Researcher: The target is a Hyphomicrobiales protein annotated as mitochondrial palmitoyl-protein thioesterase ABHD10, possibly just one domain of it. The binder is a nanobody of 119 residues.

Target sequence: MDDTAPTFMEAEGDRIAVRHRAGGAPGIVWLGGYRSDMKGTKAEALDQWAEAGGRAYTRHDYSGHGESGGEFRDGTISRWLGQSLVVLRRFTEGPQILVGSSMGAWIALRMIQELQKAGEGSRIGGLLLLAPAPDFTSDLMEPQLTDALRQDLATRGYIEEHSEYSPEPNIYTRALFEDGARNRVLLGLIDTHCPVHILQGMADPDVPYTHALKLVEHLPADDVTLSLIRDGDHRLSRPQDLAMMIGALEGLVERTR

Starting nanobody: QWQLVESGGGLVQAGGSLRLSCTASGFTGRVFSMGWYRQTAGNEREWVAFITDDGIANYADSVKGRFTISRDNAKNTVYLQMNSLKPEDTAVYYCAALVKGLFTSSEYWGQGTPVTVSS

Modelled complex:
Amino acid sequence: MDDTAPTFMEAEGDRIAVRHRAGGAPGIVWLGGYRSDMKGTKAEALDQWAEAGGRAYTRHDYSGHGESGGEFRDGTISRWLGQSLVVLRRFTEGPQILVGSSMGAWIALRMIQELQKAGEGSRIGGLLLLAPAPDFTSDLMEPQLTDALRQDLATRGYIEEHSEYSPEPNIYTRALFEDGARNRVLLGLIDTHCPVHILQGMADPDVPYTHALKLVEHLPADDVTLSLIRDGDHRLSRPQDLAMMIGALEGLVERTR
Amino acid sequence: QWQLVESGGGLVQAGGSLRLSCTASGFTGRVFSMGWYRQTAGNEREWVAFITDDGIANYADSVKGRFTISRDNAKNTVYLQMNSLKPEDTAVYYCAALVKGLFTSSEYWGQGTPVTVSS
């Protein structure tokens, strides 16, 4: 399974772990979620699928995640976006299908915007977005902040969320919220110039499925398919979810010529 | 200080019925979904049925058509109506709740209530 150790590269001062499988076009790029790493269930399922089909496949860990260097607390949407653009440019050729999960979907949408500004929009041939969380700092987190938490964020610069499933708390910094506000995509129309397929669980406690409906409203000019999975959760990692993900990806491969 | 308190287990003849209930209290977050796992001796816990706070119910294939889950949000109580019980339904039934904290969710379990279905 893991015959290939990661390759490390420098991206804006951070040491970034990358796993690249050479293969046929279009290539696939995995973009993971907040506090996730590139060896999770979905990312590994895509690697197995890519190996079996001879498909190019690239994944990386953001700074502060997995095998990459840097501090998690220094992370922002902009920083992780920049790293993802470097990975795409250095490890891939031709059109890619971006597979973005949760925060990774936000990164994917931002990537296509930046590539279009640079005249490189043809580098993205499709988007597969899983439980997408675009603008999650502004749209999903900020409404949940109490006055006390807002005070902590303003004065201390971060807040903590404790869980019985983790010995260490989740840290959310003021810089993350401020940078997230500068990266919002749900302010106007998002013209991706490529097919978009969204998979969203209706039983997702972290990202309400209405957030996926909101994203669709911002994509009126694009070829957009939304699949709602009635009993799907945020992870979408049951065998039937993985099969659905792979089927959607195969459809995008065919549509990207 | 959170609690998940199950009741309604016991001994029943095959083909009979039982109604389990579970009340959640003391959680500081939104109790997004509640439901049941079950476990037989020497085996891993099996997911059985869950229902969200807006009424989305889901069932394991082994219980579809025989079990019905419902929820009273005012009481933070979930009910599992188990009909047409079979000996293979014999297990300890654990109430579980998926609780949305500030930004992430966690799953919590009760102590379990035994159900025995005799042939």
């Amino acid at each position: 399974m893991d015959d290939t150790a990661p390759t490390f590269m420098e991206a804006e001062g951070d040491r970034i772990a990358v796993r690249h499988r050479a293969g046929g076009a279009p290539g696939i790029v995995w973009l993971g979620g907040y506090r996730s790493d590139m060896k999770g269930t979905k990312a590994e399922a895509l690697d197995q699928w890519a190996e079996a089909g001879g498909r190019a496949y690239t994944r990386h860990d953001y700074s502060g995640h997995g095998e990459s260097g840097g501090e998690f607390r220094d992370g922002t949407i902009s920083r992780w976006l920049g790293q993802s653009l470097v990975v795409l440019r250095r490890f891939t050729e031709g059109p890619q299908i971006l597979v973005g999960s949760s925060m990774g979907a936000w990164i994917a949408l931002r990537m296509i915007q930046e590539l279009q500004k640079a005249g490189e929009g043809s580098r993205i041939g499709g988007l597969l977005l899983l439980a997408p969380a675009p603008d999650f700092t502004s749209d999903l987190m900020e409404p949940q902040l109490t006055d006390a938490l807002r005070q902590d964020l303003a004065t201390r610069g971060y807040i903590e969320e404790h869980s019985e499933y983790s010995p260490e708390p989740n840290i959310y910094t003021r810089a993350l919220f401020e940078d997230g506000a500068r990266n919002r995509v749900l302010l106007g129309l998002i013209d991706t110039h490529c097919p978009v397929h969204i998979l969203q669980g209706m039983a997702d406690p972290d990202v309400p499925y209405t957030h996926a409906l909101k994203l669709v409203e911002h994509l009126p000019a694009d070829d957009v398919t939304l699949s709602l999975i009635r009993d799907g959760d945020h992870r979408l990692s049951r065998p039937q979810d993985l099969a659905m993900m792979i089927g959607a990806l195969e459809g995008l491969v065919e549509r990207t010529r | 200080q959170w609690q998940l308190v199950e009741s309604g287990g016991g001994l029943v003849q095959a083909g009979g019925s039982l109604r389990l209930s579970c009340t959640a209290s003391g959680f500081t977050g939104r109790v997004f979904s509640m439901g049941w796992y079950r476990q037989t001796a020497g085996n891993e816990r099996e997911w059985v049925a869950f229902i969200t706070d807006d009424g989305i119910a889901n069932y394991a294939d082994s219980v579809k058509g025989r079990f019905t889950i419902s929820r009273d949000n005012a009481k933070n109580t979930v009910y599992l109506q188990m009909n047409s019980l079979k000996p293979e339904d014999t297990a300890v039934y654990y109430c579980a709740a998926l609780v949305k904290g500030l930004f992430t969710s966690s799953e919590y379990w009760g102590q379990g209530t035994p159900v025995t279905v005799s042939s």

Where does the nanobody sit?

Modeller: It covers a target strand carrying Glu161, the following loop through Tyr165, and nearby helical residues such as Met141. It also reaches the loops at Met202 to Asp206 and Arg230 to Asp231. Numbering is sequential along each chain, not an antibody scheme. All structures and outcomes here are computed predictions, untested by experiment.

Researcher: The first step changes the nanobody's Ser105 to Thr, in CDR3. What happens?

Modeller: Predicted affinity is lower. Ser105 rests against target Pro205 and hydrogen-bonds to Asp206 through its backbone and side chain. Threonine keeps the hydroxyl and adds a methyl group, but this variant cannot be placed reliably on the target, so contacts do not explain the loss. The starting design stays.

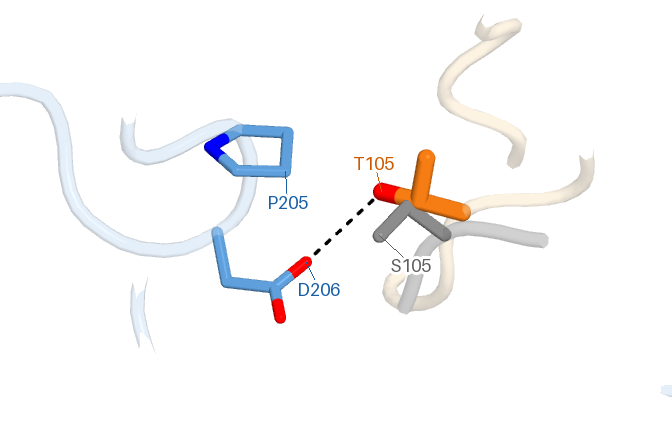
Ser105 to Thr beside target Pro205 and Asp206, with the old side chain gray, the new one orange and target residues blue. In every panel, a dashed line is a polar contact in that particular model; the discussion ignores those that don't recur across predictions.

Researcher: What about Leu102 to Val, Ser105 to Lys and Tyr108 to Lys, all in CDR3?

Modeller: The modelled interaction gets weaker, and the mutations are dropped. Originally, Leu102 lies against target Gln144, Leu149 and Glu161, and Tyr108 against target Glu164. Valine has less reach than leucine, and lysine needs more room than Ser105. Either might matter, but the variant's position is uncertain and no mutation is isolated.

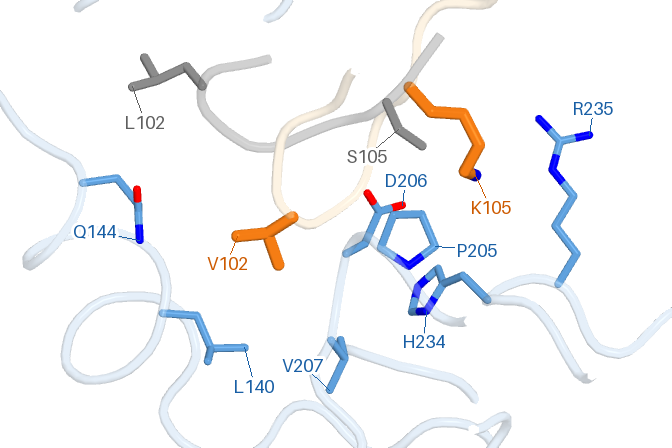
Leu102 to Val and Ser105 to Lys, overlaid on the earlier pose, with target Gln144, Pro205 and Asp206.

Researcher: And Phe32 to Tyr in CDR1, with Leu102 to Ile?

Modeller: That pair is predicted to diminish binding, so it is not kept. Phe32 covers target Ala203, Asp204 and Pro205. Tyrosine adds a hydroxyl that may be awkward to bury, while isoleucine branches closer to a backbone that hydrogen-bonds to target Glu161. Without a dependable structure, these remain guesses.

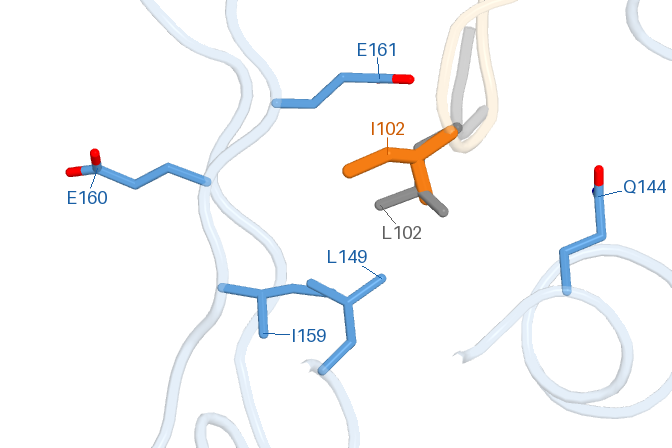
Leu102 to Ile with target Gln144, Leu149 and Glu161.

Researcher: How do Thr52 to Ile and Ile56 to Glu, in CDR2, fare alongside Tyr108 to Lys?

Modeller: They are predicted to be harmful, leaving the start as the best design so far. Thr52 touches target Ala203, and Ile56 leans on target Met202 and Arg230. Glutamate may replace that nonpolar contact poorly, and lysine removes the ring beside target Glu164. No trustworthy arrangement emerges to distinguish these possibilities.

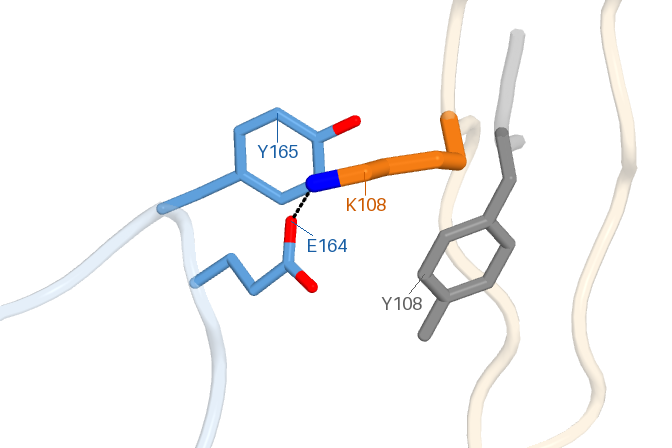
Tyr108 to Lys beside target Glu164 and Tyr165.

Researcher: Next come Gly101 to Arg, Ser106 to Glu and Glu107 to Lys, in CDR3. What is the result?

Modeller: Predicted affinity is much higher, and all three carry forward. Gly101 only grazes target Glu161, whereas arginine lies along Glu161 and Ser163 and hydrogen-bonds to the His162 backbone. Glu106 preserves serine's hydrogen bond to target Ser163 and contact with Tyr165, adding packing against Ser163. Lys107 loses the backbone hydrogen bond to target Tyr165.

Elsewhere, nanobody Phe50 meets target Asp231, and Lys100 trades its salt bridge with target Asp206 for a hydrogen bond to the Pro205 backbone. Extra packing and a more positive loop plausibly suit this acidic site, though no single mutation can take the credit.

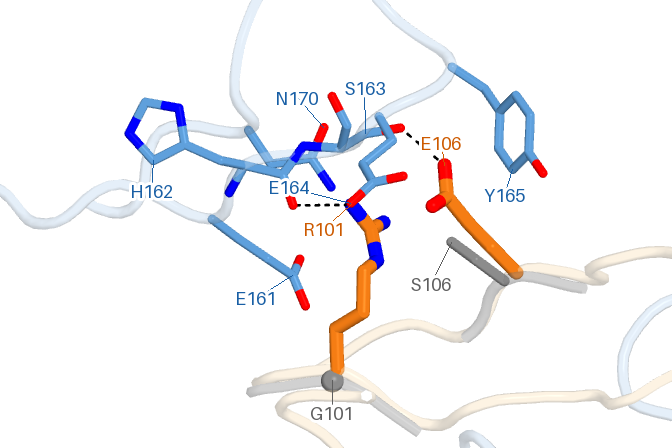
Ser106 to Glu and Gly101 to Arg with target Glu161, His162, Ser163 and Tyr165.

Researcher: What does Thr104 to Gly do in that CDR3?

Modeller: It weakens the modelled interaction, so threonine stays. Thr104 packs against target Glu161 and hydrogen-bonds to it through backbone and side chain, while glycine merely brushes target Asp206. Nanobody Leu102 finds new contacts but leaves target Leu149, Phe103 leaves target Ile159, and Arg101 loses its bond to target His162. In this design, the gains apparently fail to cover the losses.

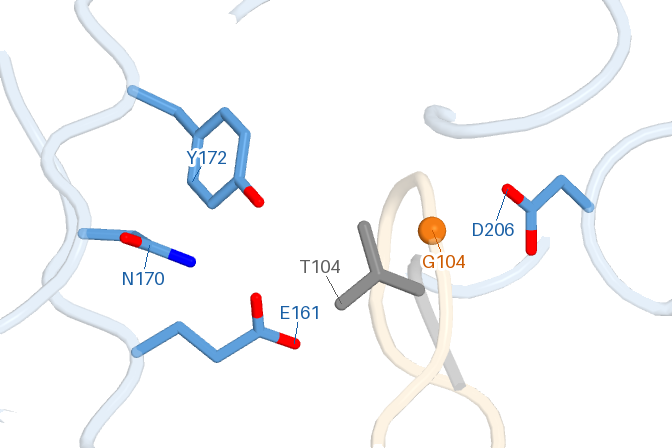
Thr104 to Gly with target Glu161, Asn170, Tyr172 and Asp206.

Researcher: And Asn58 to Ser, in CDR2?

Modeller: This is predicted to boost binding and joins the best design so far. Both side chains touch and hydrogen-bond to target Asp231. The differences lie elsewhere: the backbone of nanobody Ala57 now bonds to target Arg230, and Lys100 regains its salt bridge with target Asp206. The shorter serine may let CDR2 settle closer.

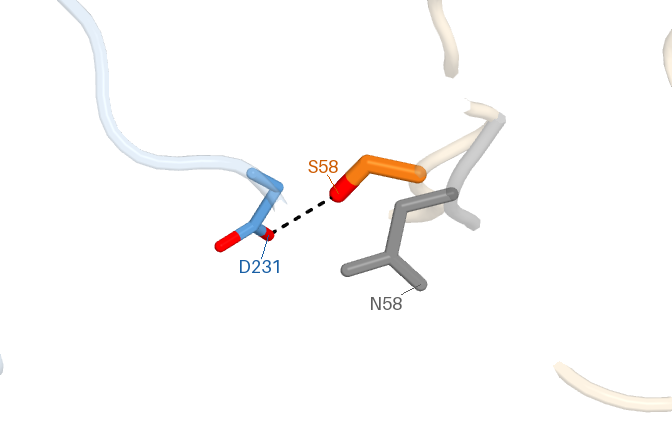
Asn58 to Ser beside target Asp231.

Researcher: With Ser58 in place, what comes of Thr104 to Gly?

Modeller: Predicted affinity is about the same, and the mutation is not adopted. Glycine again gives up threonine's hold on target Glu161, and contacts with target Leu149 and Ile159 go, as does the Lys100 salt bridge. This time, however, nanobody Arg101 forms a salt bridge with Glu161 and bonds to its backbone, which may compensate.

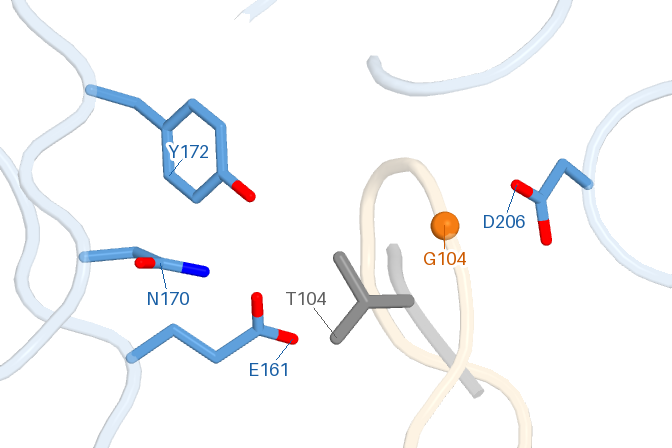
Thr104 to Gly among target Glu161, Asn170, Tyr172 and Asp206.

Researcher: What about Leu98 to Val, early in CDR3?

Modeller: It is predicted to be harmless but brings no gain, so leucine remains. Either residue touches target Pro205, suggesting that a smaller hydrophobic group suffices. Nanobody Lys100 exchanges its salt bridge with target Asp206 for a hydrogen bond to that residue's backbone.

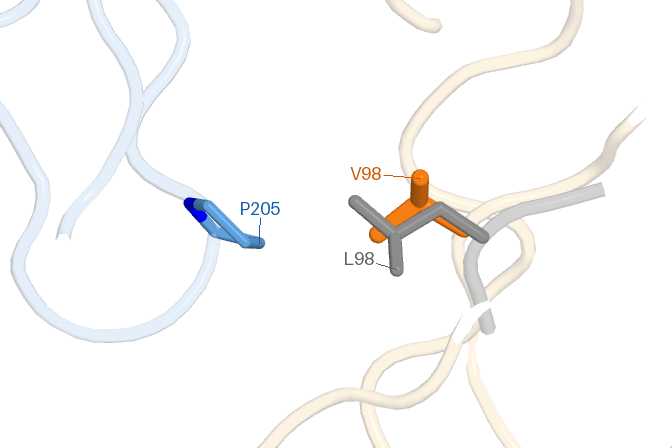
Leu98 to Val beside target Pro205.

Researcher: The next step pairs Ala57 to Ile in CDR2 with Ser105 to Asp. How does it fare?

Modeller: The modelled interaction gets far weaker, and both are discarded. Ala57 bonds to target Arg230 through its backbone, and Ser105 bonds to target Asp206. Aspartate could repel Asp206, while isoleucine could crowd CDR2. Both are inferences, since the variant has no reliable placement.

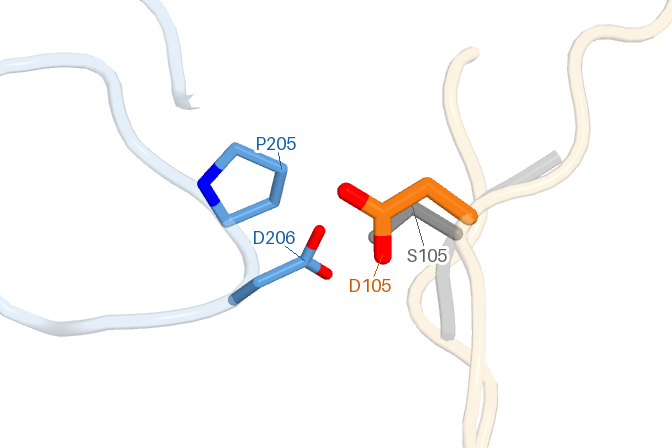
Ser105 to Asp, overlaid on the earlier pose, with target Pro205 and Asp206.

Researcher: And Gly55 to Asn in CDR2, with Arg101 to Glu and Phe103 to Trp in CDR3?

Modeller: Predicted affinity is much lower, so none is kept. Phe103 nestles among target Met141, Ile159, Tyr172 and Phe177. Tryptophan keeps Met141 and Tyr172 but exchanges the others for Gln144 and Leu145. The nanobody shifts, and its Leu102 leaves target Gln144 and Leu149. Glu101 loses arginine's bond to target His162, and Asn55 lacks even glycine's faint contact with target Arg230. An oversized ring and a negative charge near target Glu161 are both plausible causes.

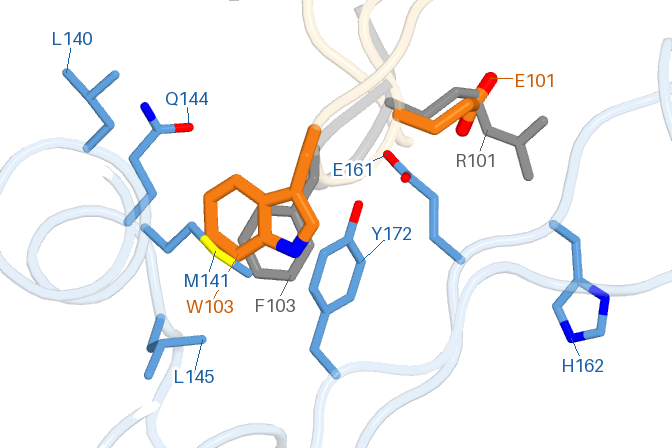
Phe103 to Trp and Arg101 to Glu with target Met141, Gln144, Leu145, Glu161, His162 and Tyr172.

Researcher: What follows from Glu106 to Leu, in CDR3?

Modeller: The modelled interaction is essentially unchanged, and glutamate stays. Leucine still lies against target Ser163 and Tyr165 without the hydrogen bond to Ser163, so packing may be enough here. Nanobody Tyr108 replaces framework Trp2 in bonding to target Glu164, and Arg101 loses its bond to target His162.

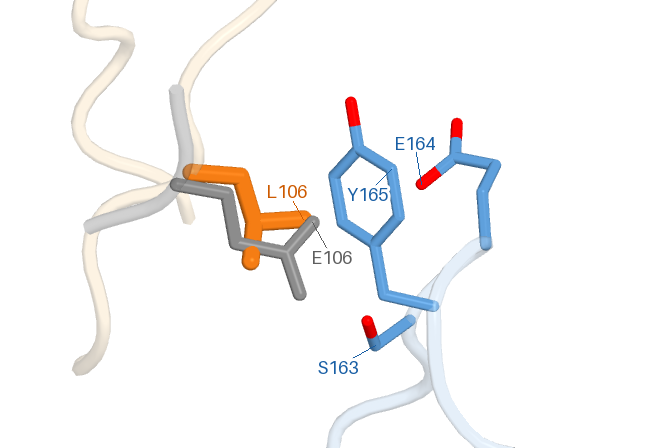
Glu106 to Leu with target Ser163, Glu164 and Tyr165.

Researcher: How about Phe32 to Ile in CDR1, with Lys100 to Asn and Arg101 to Ser in CDR3?

Modeller: Together they are predicted to diminish binding sharply and are set aside. They remove the ring over target Ala203 to Pro205, the charge paired with Asp206, and the long side chain reaching His162. Losing positive charge could hurt at an acidic site, but the complex is too uncertain to reveal new contacts or assign blame.

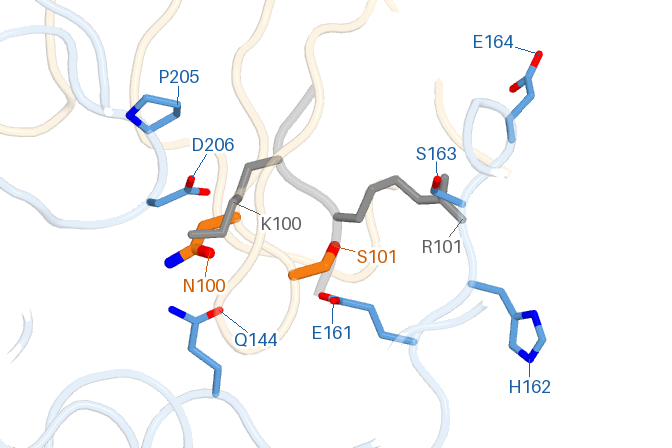
Arg101 to Ser and Lys100 to Asn with target Glu161, His162, Pro205 and Asp206.

Researcher: And Ala57 to Ser in CDR2, with Ser105 to Thr in CDR3?

Modeller: The pair is predicted to be helpful, and both carry forward. Ser57 keeps the backbone bond to target Arg230, and Thr105 keeps serine's contacts with target Pro205 and Asp206. Nanobody Lys100 loses its bond to the Pro205 backbone, so the contacts do not explain the gain. Since Thr105 alone lowers predicted affinity in the starting design, its effect may depend on the surrounding sequence, or Ser57 may outweigh it.

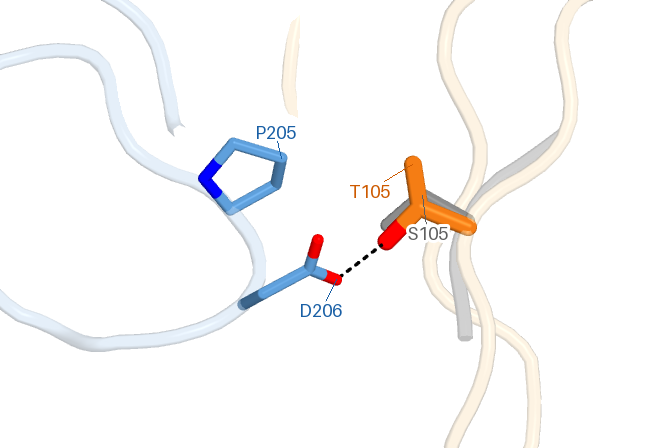
Ser105 to Thr with target Pro205 and Asp206.

Researcher: Which design is best overall?

Modeller: That one, with Ala57 to Ser, Asn58 to Ser, Gly101 to Arg, Ser105 to Thr, Ser106 to Glu and Glu107 to Lys. Its predicted affinity is far higher than the start's, and its interface is modelled with confidence.

Final nanobody: QWQLVESGGGLVQAGGSLRLSCTASGFTGRVFSMGWYRQTAGNEREWVAFITDDGISSYADSVKGRFTISRDNAKNTVYLQMNSLKPEDTAVYYCAALVKRLFTTEKYWGQGTPVTVSS

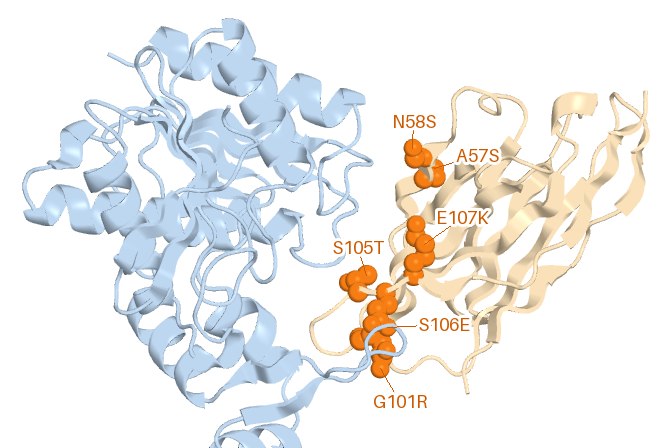
The final complex, with the target pale blue, the nanobody pale orange and side chains that differ from the start as orange spheres.

Researcher: What does this target want from a binder?

Modeller: The predictions favor a CDR3 whose residues 102 to 104 make backbone hydrogen bonds to target Glu161, with Leu102 and Phe103 covering the neighboring hydrophobic patch. They favor long, positive side chains at 100 and 101, reaching target Asp206 and the His162 backbone, and a small hydroxyl-bearing residue at 105 beside Asp206. Glutamate or leucine serves at 106, and leucine or valine at 98. Threonine is safer than glycine at 104.

Outside CDR3, the favored design keeps aromatic Phe32 over target Pro205, hydrophobic Ile56 against Met202, and small residues at 57 and 58 beside Arg230 and Asp231. The predictions disfavor combinations that put acidic residues at nanobody positions 56, 101 or 105, put lysine at 105 or 108, enlarge Phe103, or replace Phe32, Lys100 or Leu102. Those mutations appear only in groups, so each individual warning is tentative.